# Reshaping a nanobody against a bacterial phosphohydrolase

The target is a bacterial phosphohydrolase. The site is mostly helical: one helix offers small alanines among acidic side chains, with isoleucines and histidines nearby. The binder is a nanobody of 125 residues. All structures and binding effects described here come from structure prediction, with nothing measured at the bench.

Target sequence: MTLFLTALKFAAVKHCNQRRKDRKATPYINHPIEVADILWQIGGVRDMVTIVGALLHDTLEDTDTTPAEIHNRFGAEVLALVQEVTDDKSLPKRERKRLQIEHAPHNSARAKQVKLGDKISNVHDLIHSPPHDWSWKRRQEYLDWAEQVVAGLRGANPALEAHYDALSAETKEALAAKSE

Starting nanobody: EVQLVESGGGLVQPGGSLRLSCAASGVISNIEATGWFRQAPGKGREFVATHVYVSSGGRTNYADSVKGRFTISRDNAGNSVYLQMNSLRAEDTAVYYCLFLERRGDNPLDVYNYWGQGTQVTVSS

A model of the two together, with the target as the first chain:
């Protein structure tokens, strides 16, 4: 419990001035909370390193957080997990997306579960909280890419995988109907 | 409180067949997916098959290791799911668990999972 609350407070501070790209510009901290909740409620994940990693998964990528901060506050296992799920921002976006597909089968079981929760949250958002400037075609392209990443994440968490499959199929049908 | 009960496991020779059943003890009114997963001694729980309910025909997915040999199906009238296992191999030996995902309410992330207690399948010459 203490480690969870410490991580939540840390992430809330680090993301405090960031907003999501939806029409309401909701606080960014809502995303890592949703990912952790998906892992907990749907995935049955109780491993604290994995739950804390979900709360922190965008801190290295999207804030001024350093690896030393994560190591000193949360330990080497949490740092390793957050680093495993952080893209190399020195690369172009197209290359980062391709590398997520290539790396997915080689990720640790912990990293695969964080990434599954992240993809579930993002696929849910394509219909329920879409980025305000994304076309239906761009949302369809995201879903197609996410499917390729998730193909490499199989085996890590049965309930998350089954939920992703149901959600992805529903989302694909909804996007096809809207594109008319 | 809904419980899932697996049955149909047992000892079988290589090349044999088994049919697993999974029945809910109560009503699960909004099933988004069902599935079968297995756990061999000393290993994690491994995906076997799923059936998702997001279209009128549904959609099935299978692990590569079981494609063409295993078939997931359901009872049209009830909360039962089946796994037909043909051409069984020693590596199919495991405890097999069924999974039901129930969507509660309008939020697609408001999902409850139900797991069975497992049924042993042993493939031995």
């Amino acid at each position: 419990m203490t480690l969870f609350l410490t991580a939540l407070k840390f992430a809330a501070v680090k993301h405090c001035n960031q907003r999501r790209k939806d029409r309401k510009a909701t606080p960014y901290i809502n995303h890592p909370i949703e990912v952790a909740d998906i892992l907990w409620q749907i995935g049955g994940v109780r491993d604290m390193v994995t739950i804390v990693g979900a709360l922190l998964h965008d801190t290295l990528e999207d804030t001024d957080t350093t690896p030393a901060e994560i190591h000193n506050r949360f330990g080497a296992e949490v740092l390793a997990l957050v680093q495993e799920v952080t893209d190399d921002k020195s690369l172009p976006k197209r290359e980062r997306k391709r590398l997520q597909i290539e790396h997915a089968p080689h990720n640790s079981a912990r990293a695969k579960q964080v990434k599954l929760g992240d993809k579930i949250s993002n696929v849910h958002d394509l219909i329920h909280s879409p980025p305000h400037d994304w076309s239906w075609k761009r949302r369809q392209e995201y879903l197609d890419w996410a499917e390729q990443v998730v193909a490499g994440l199989r085996g890590a968490n049965p309930a998350l995988e089954a939920h992703y499959d149901a959600l992805s199929a529903e989302t694909k049908e909804a996007l096809a109907a809207k594109s008319e | 409180e809904v419980q899932l009960v697996e049955s149909g496991g047992g000892l079988v020779q290589p090349g044999g067949s088994l049919r697993l059943s999974c029945a809910a003890s109560g009503v699960i009114s909004n099933i988004e997916a069902t599935g079968w997963f297995r756990q061999a001694p000393g290993k994690g729980r491994e995906f076997v098959a799923t059936h998702v309910y997001v279209s009128s025909g549904g959609r099935t997915n299978y692990a590569d290791s079981v494609k063409g040999r295993f078939t997931i199906s359901r009872d049209n009238a009830g909360n039962s799911v089946y796994l037909q296992m043909n051409s069984l191999r020693a590596e199919d030996t495991a405890v097999y668990y069924c999974l039901f995902l129930e969507r509660r309410g309008d939020n697609p992330l408001d999902v409850y999972n139900y797991w069975g207690q497992g049924t042993q399948v042993t493939v031995s010459s």

Numbering runs sequentially along each chain rather than by an antibody scheme. Initially, the nanobody's framework residues Phe37, Arg45 and Trp115 gather around target Pro158. CDR1 and CDR2 lie along the ensuing helix, while CDR3 spans from that helix to target Ile38, Ile42 and His124. Each round makes replacements in the incumbent, the best nanobody so far.

## Round 1: Leu99 to Phe, Leu101 to Tyr

With phenylalanine in place of Leu99 and tyrosine in place of Leu101, predicted affinity is lower. In the incumbent's CDR3, Leu101 rests against target Ala162 and His163, while Leu99 only grazes the surface. The variant cannot be placed reliably, so crowding by either ring is only a possibility.

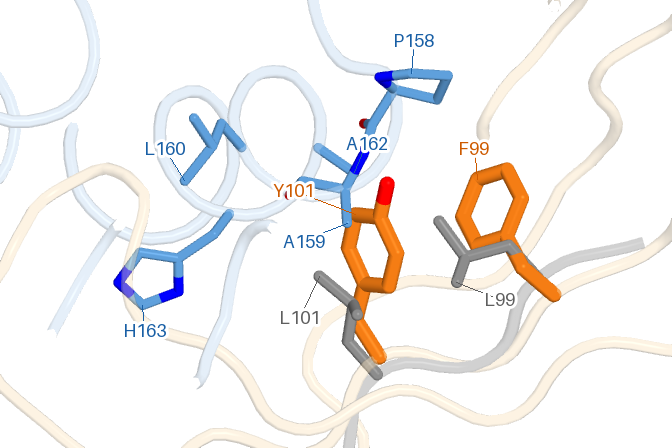
Phe99 and Tyr101 are overlaid on the earlier pose near target Pro158, Ala162 and His163, with old side chains gray, new ones orange and target residues blue. Only one of the repeated predictions is pictured each time, with dashes for its possible hydrogen bonds; the text counts only contacts that most of the models share.

## Round 2: Ser55 to Gln, Pro108 to Ala

Glutamine in place of Ser55 and alanine in place of Pro108 leave predicted affinity about the same. CDR2 position 55 still just brushes target Glu173. In CDR3, alanine keeps proline's contact with target His124 but loses His128, suggesting that the latter matters little here. The incumbent stays.

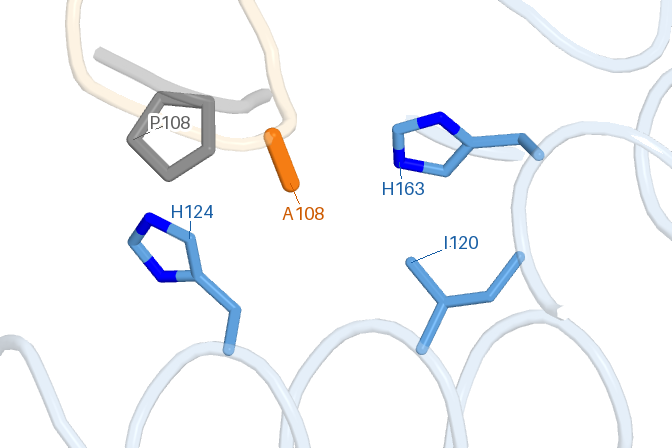
Ala108 and the overlaid proline appear beside target Ile120, His124 and His163.

## Round 3: Leu99 to Phe, Arg103 to Pro

Phenylalanine in place of Leu99, now with proline in place of Arg103, gives lower predicted affinity. No dependable pose emerges. Proline cannot make arginine's salt bridge to target Glu170 and constrains the CDR3 backbone, though the phenylalanine may share the blame.

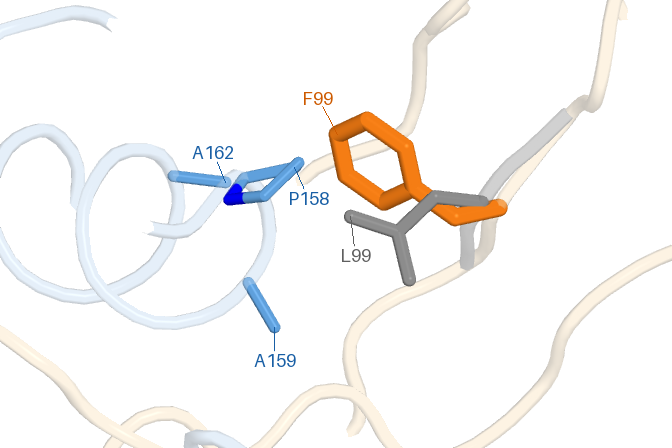
Phe99 is overlaid on the earlier pose near target Pro158, Ala159 and Ala162.

## Round 4: Ser55 to Lys, Arg103 to Val

This round puts lysine in place of Ser55 and valine in place of Arg103, and predicted affinity is lower. Lysine might complement target Glu173, but the binding geometry is unresolved. Removing the bridge to target Glu170 is the common thread with the previous round, although neither isolates it.

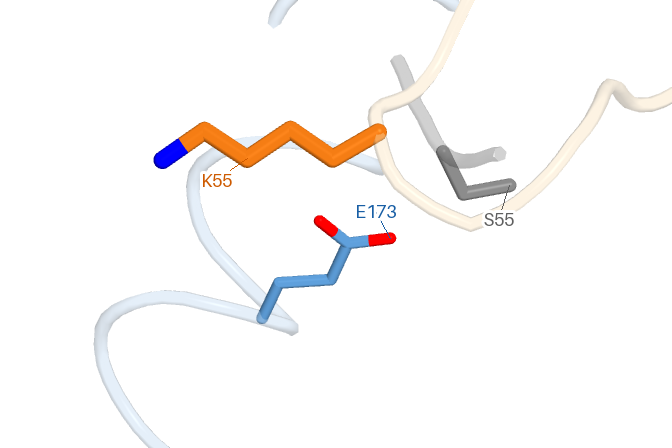
Lys55 is overlaid on the earlier pose beside target Glu173.

## Round 5: Thr50 to Ser, Leu109 to Val

Serine in place of Thr50 and valine in place of Leu109 lower the predicted affinity. Thr50 in CDR2 hardly reaches the target, whereas Leu109 in CDR3 nestles against target Glu34, Ile38 and His124. Valine may be too short for that patch, but the pose is too uncertain to tell.

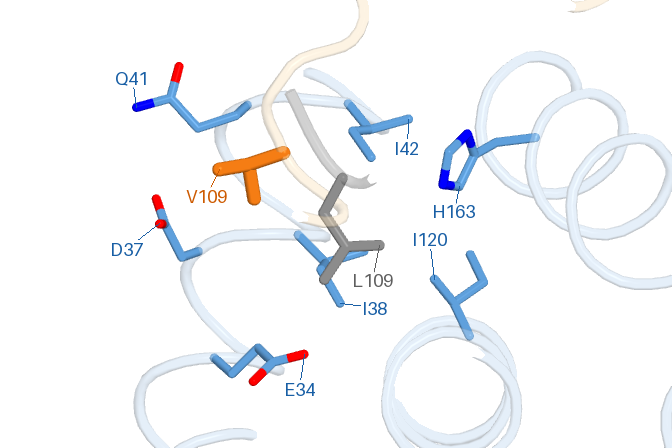
Valine in place of Leu109 is shown with target Glu34, Ile38 and Ile42.

## Round 6: Glu32 to Arg, Val54 to Ile

With arginine in place of Glu32 and isoleucine in place of Val54, predicted affinity is higher. Glu32 in CDR1 hydrogen-bonds to target His163 and touches Ala166; arginine keeps the alanine contact and forms a salt bridge with target Glu170. In CDR2, Ile54 extends valine's packing on target Ala169 and Glu170 to Glu173, which also gains a backbone hydrogen bond with binder Ser55. Charge reversal plausibly suits this acidic helix, though the two effects are not separated. Both replacements carry forward.

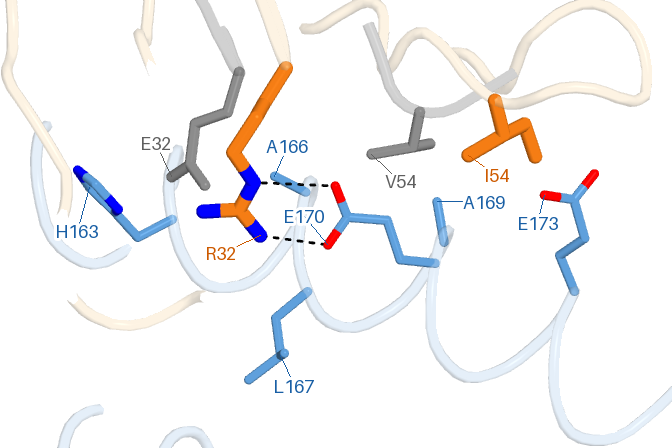
Arg32 and Ile54 appear with target Ala166, Ala169, Glu170 and Glu173.

## Round 7: Leu99 to Tyr

Tyrosine in place of Leu99, on its own, yields higher predicted affinity. A marginal touch on target Ala162 becomes proper packing, probably because the ring fills spare room above the alanine. Binder Phe37 shifts from that alanine to target Glu161, and binder Arg59 meets target Lys172, while CDR2 loses contacts with target Asp165. Tyr99 joins the incumbent.

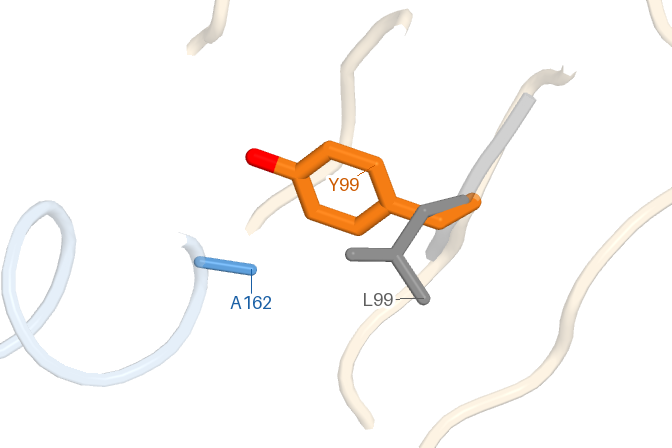
Tyrosine in place of Leu99 is shown beside target Ala162.

## Round 8: Ser55 to Gly, Val111 to Ile

Glycine in place of Ser55 and isoleucine in place of Val111 make predicted affinity much lower. Binder positions 55 and 56 both lose hydrogen bonds to target Glu173, perhaps because glycine loosens the loop. In CDR3, Ile111 keeps target His163 but loses Ile42 despite its extra carbon. Either replacement could be responsible.

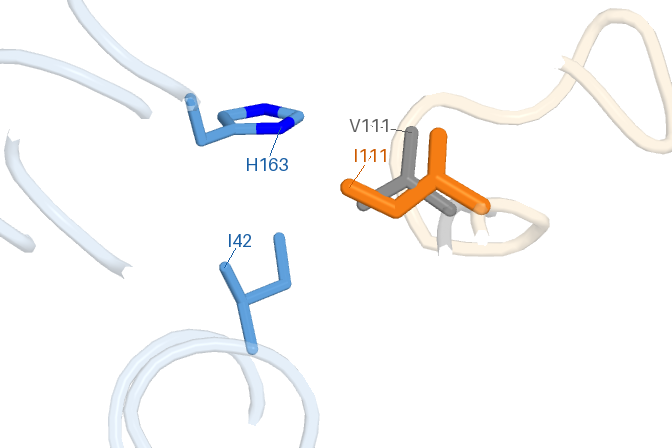
Isoleucine in place of Val111 appears with target Ile42 and His163.

## Round 9: Leu101 to Phe

The sole replacement is phenylalanine in place of Leu101, and predicted affinity is far lower. Leucine sits against target Ala162, whereas the variant finds no convincing pose. Since both side chains are hydrophobic, the likely trouble is fitting a broad, rigid ring against the helix.

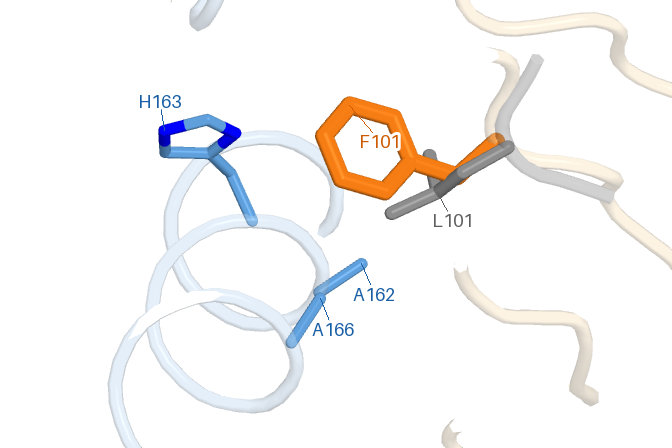
Phenylalanine in place of Leu101 is shown with target Ala162, His163 and Ala166.

## Round 10: Tyr99 to Leu, Leu101 to Ile

With leucine in place of Tyr99 and isoleucine in place of Leu101, predicted affinity is much lower. Position 99 again merely skims target Ala162, while Ile101 maintains contact with it. Undoing the tyrosine's packing probably costs something, and isoleucine's branching near the backbone may add to it.

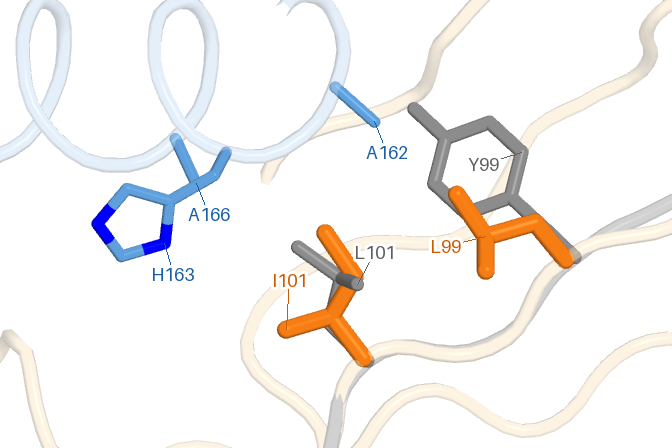
Leu99 and Ile101 appear beside target Ala162, His163 and Ala166.

## Round 11: Ser56 to Leu, Leu109 to Trp

Leucine in place of Ser56 and tryptophan in place of Leu109 leave predicted affinity essentially unchanged. Tryptophan keeps the old contacts and adds target Ile120, but Leu56 gives up hydrogen bonds to target Glu173, and binder Pro108 leaves target His128. Gains and losses may cancel; neither replacement is kept.

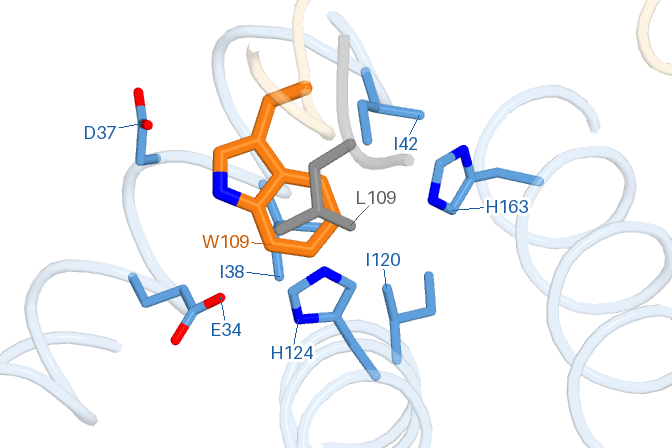
Tryptophan in place of Leu109 is shown among target Ile38, Ile42, Ile120 and His124.

## Round 12: Thr50 to Lys, Tyr99 to Glu

Pairing lysine in place of Thr50 with glutamate in place of Tyr99 gives far lower predicted affinity. There is no trustworthy pose to inspect. Trading the ring on target Ala162 for a carboxylate near an acidic helix looks unfavorable, though the lysine's part is unknown.

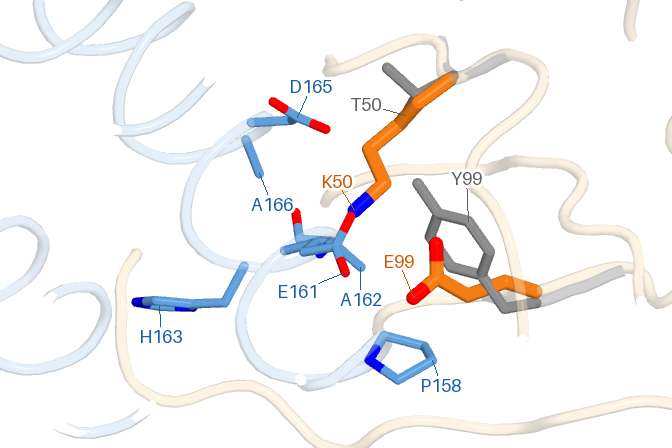
Lys50 and Glu99 are overlaid on the earlier pose near target Glu161, Ala162 and Asp165.

## Round 13: Leu101 to Trp, Asn113 to Val

For tryptophan in place of Leu101 and valine in place of Asn113, predicted affinity is much lower. Asn113 in CDR3 only brushes target Ile42 and Ala159 in the incumbent. The variant's placement is uncertain, as with Phe101, so suspicion falls mainly on the bulky ring.

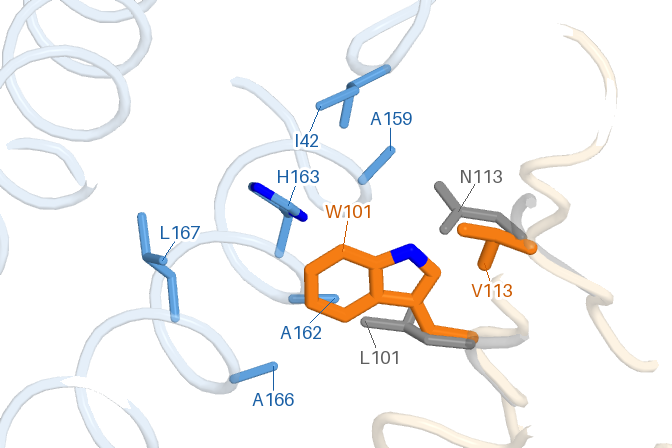
Trp101 and Val113 are overlaid on the earlier pose near target Ile42, Ala159, Ala162 and His163.

## Round 14: Arg32 to Gln

Glutamine in place of Arg32 brings lower predicted affinity. It still lies against target Ala166 and Glu170, but a neutral hydrogen bond replaces the salt bridge, and the incumbent's hydrogen bond to target His163 disappears. With local packing preserved, arginine's charge and reach seem to matter.

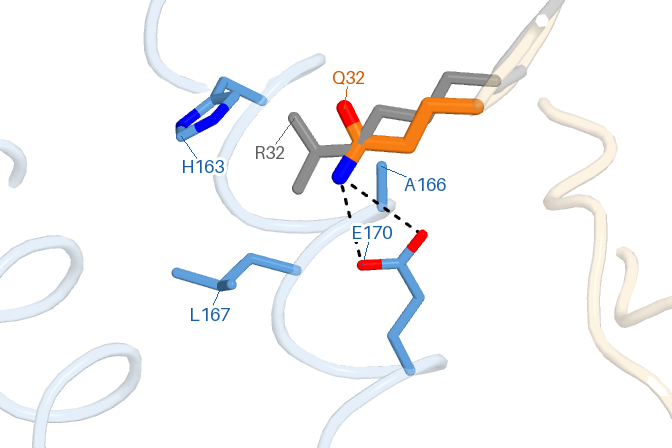
Glutamine in place of Arg32 appears with target His163, Ala166 and Glu170.

## Round 15: Thr50 to Arg, Ser56 to Lys

With arginine in place of Thr50 and lysine in place of Ser56, predicted affinity holds roughly level. Arginine forms a salt bridge with target Asp165, which threonine scarcely reaches. However, position 56 loses its hydrogen bonds to target Glu173, and binder Arg59 leaves target Ala169 and Lys172. The trade appears even, and the incumbent stays.

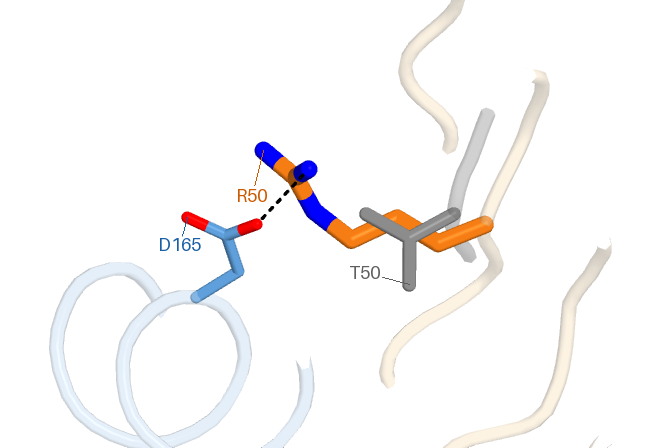
Arginine in place of Thr50 is shown beside target Asp165.

## Round 16: Ile54 to Val, Arg59 to Tyr

Valine in place of Ile54 and tyrosine in place of Arg59 give higher predicted affinity. Valine regains target Ala169 while keeping Glu170 and Glu173. Tyrosine, also in CDR2, covers target Ala169 as arginine does, but without putting a positive charge beside target Lys172. Relieved repulsion and a better fit may both contribute, and both replacements carry forward.

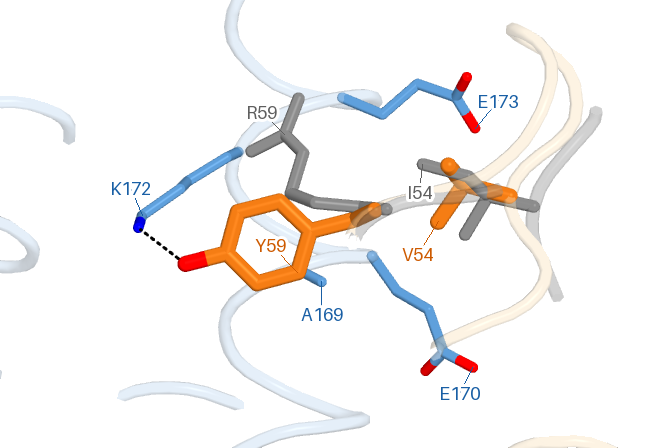
Val54 and Tyr59 appear with target Ala169, Glu170, Lys172 and Glu173.

## Round 17: Ser55 to Phe, Ser56 to Arg

With phenylalanine in place of Ser55 and arginine in place of Ser56, predicted affinity is far lower. Both serines hydrogen-bond to target Glu173 through side chain and backbone. Only the backbone bond at position 56 survives, and arginine's new packing against target Glu173 and Ala177 apparently cannot compensate. Binder Arg32 also loses its bond to target His163.

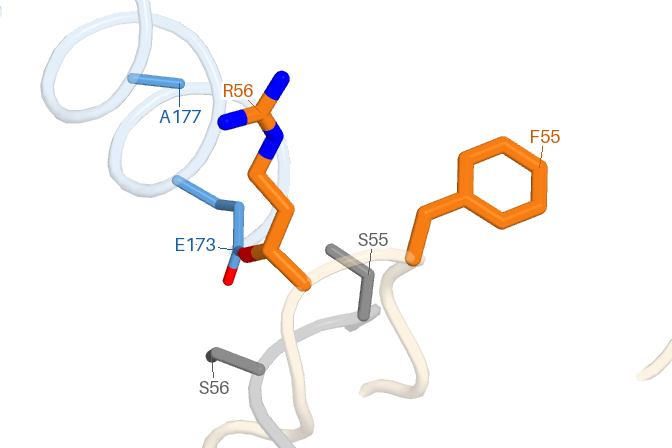
Phe55 and Arg56 are shown with target Glu173 and Ala177.

## The resulting nanobody

The best design comes from round 16, with arginine in place of Glu32, tyrosine in place of Arg59 and tyrosine in place of Leu99. Its predicted affinity is much higher than the starting nanobody's, and its modelled interface is moderately confident.

Final sequence: EVQLVESGGGLVQPGGSLRLSCAASGVISNIRATGWFRQAPGKGREFVATHVYVSSGGYTNYADSVKGRFTISRDNAGNSVYLQMNSLRAEDTAVYYCYFLERRGDNPLDVYNYWGQGTQVTVSS

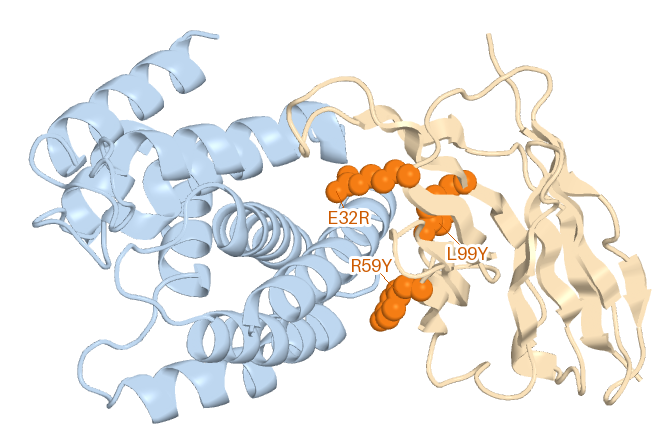
The whole complex shows the target in pale blue and the nanobody in pale orange, with Arg32, Tyr59 and Tyr99 as orange spheres.

## What this target wants

The predictions favor positive charge aimed at target Glu170, from binder Arg32 and probably Arg103, but a neutral residue at binder position 59 beside target Lys172. Target Glu173 appears best served by the small hydrogen-bonding Ser55 and Ser56 of CDR2, although neither is varied alone.

Over target Ala162, the preferred binder pair is tyrosine at 99 and leucine at 101. Phenylalanine at 99 appears only in unsuccessful pairs, so the need for the hydroxyl remains open. The nanobody's Val52 and Val54 cover the alanines farther along the helix, its Leu109 and Val111 supply hydrophobic contact around target Ile38 and Ile42, and its framework cradles target Pro158.

For predicted affinity, the clearest things to avoid are an aromatic ring at binder position 101 and loss of the charge at 32. Paired replacements also argue against removing Arg103, giving up Tyr99, shortening Leu109 or making both CDR2 serines bulky.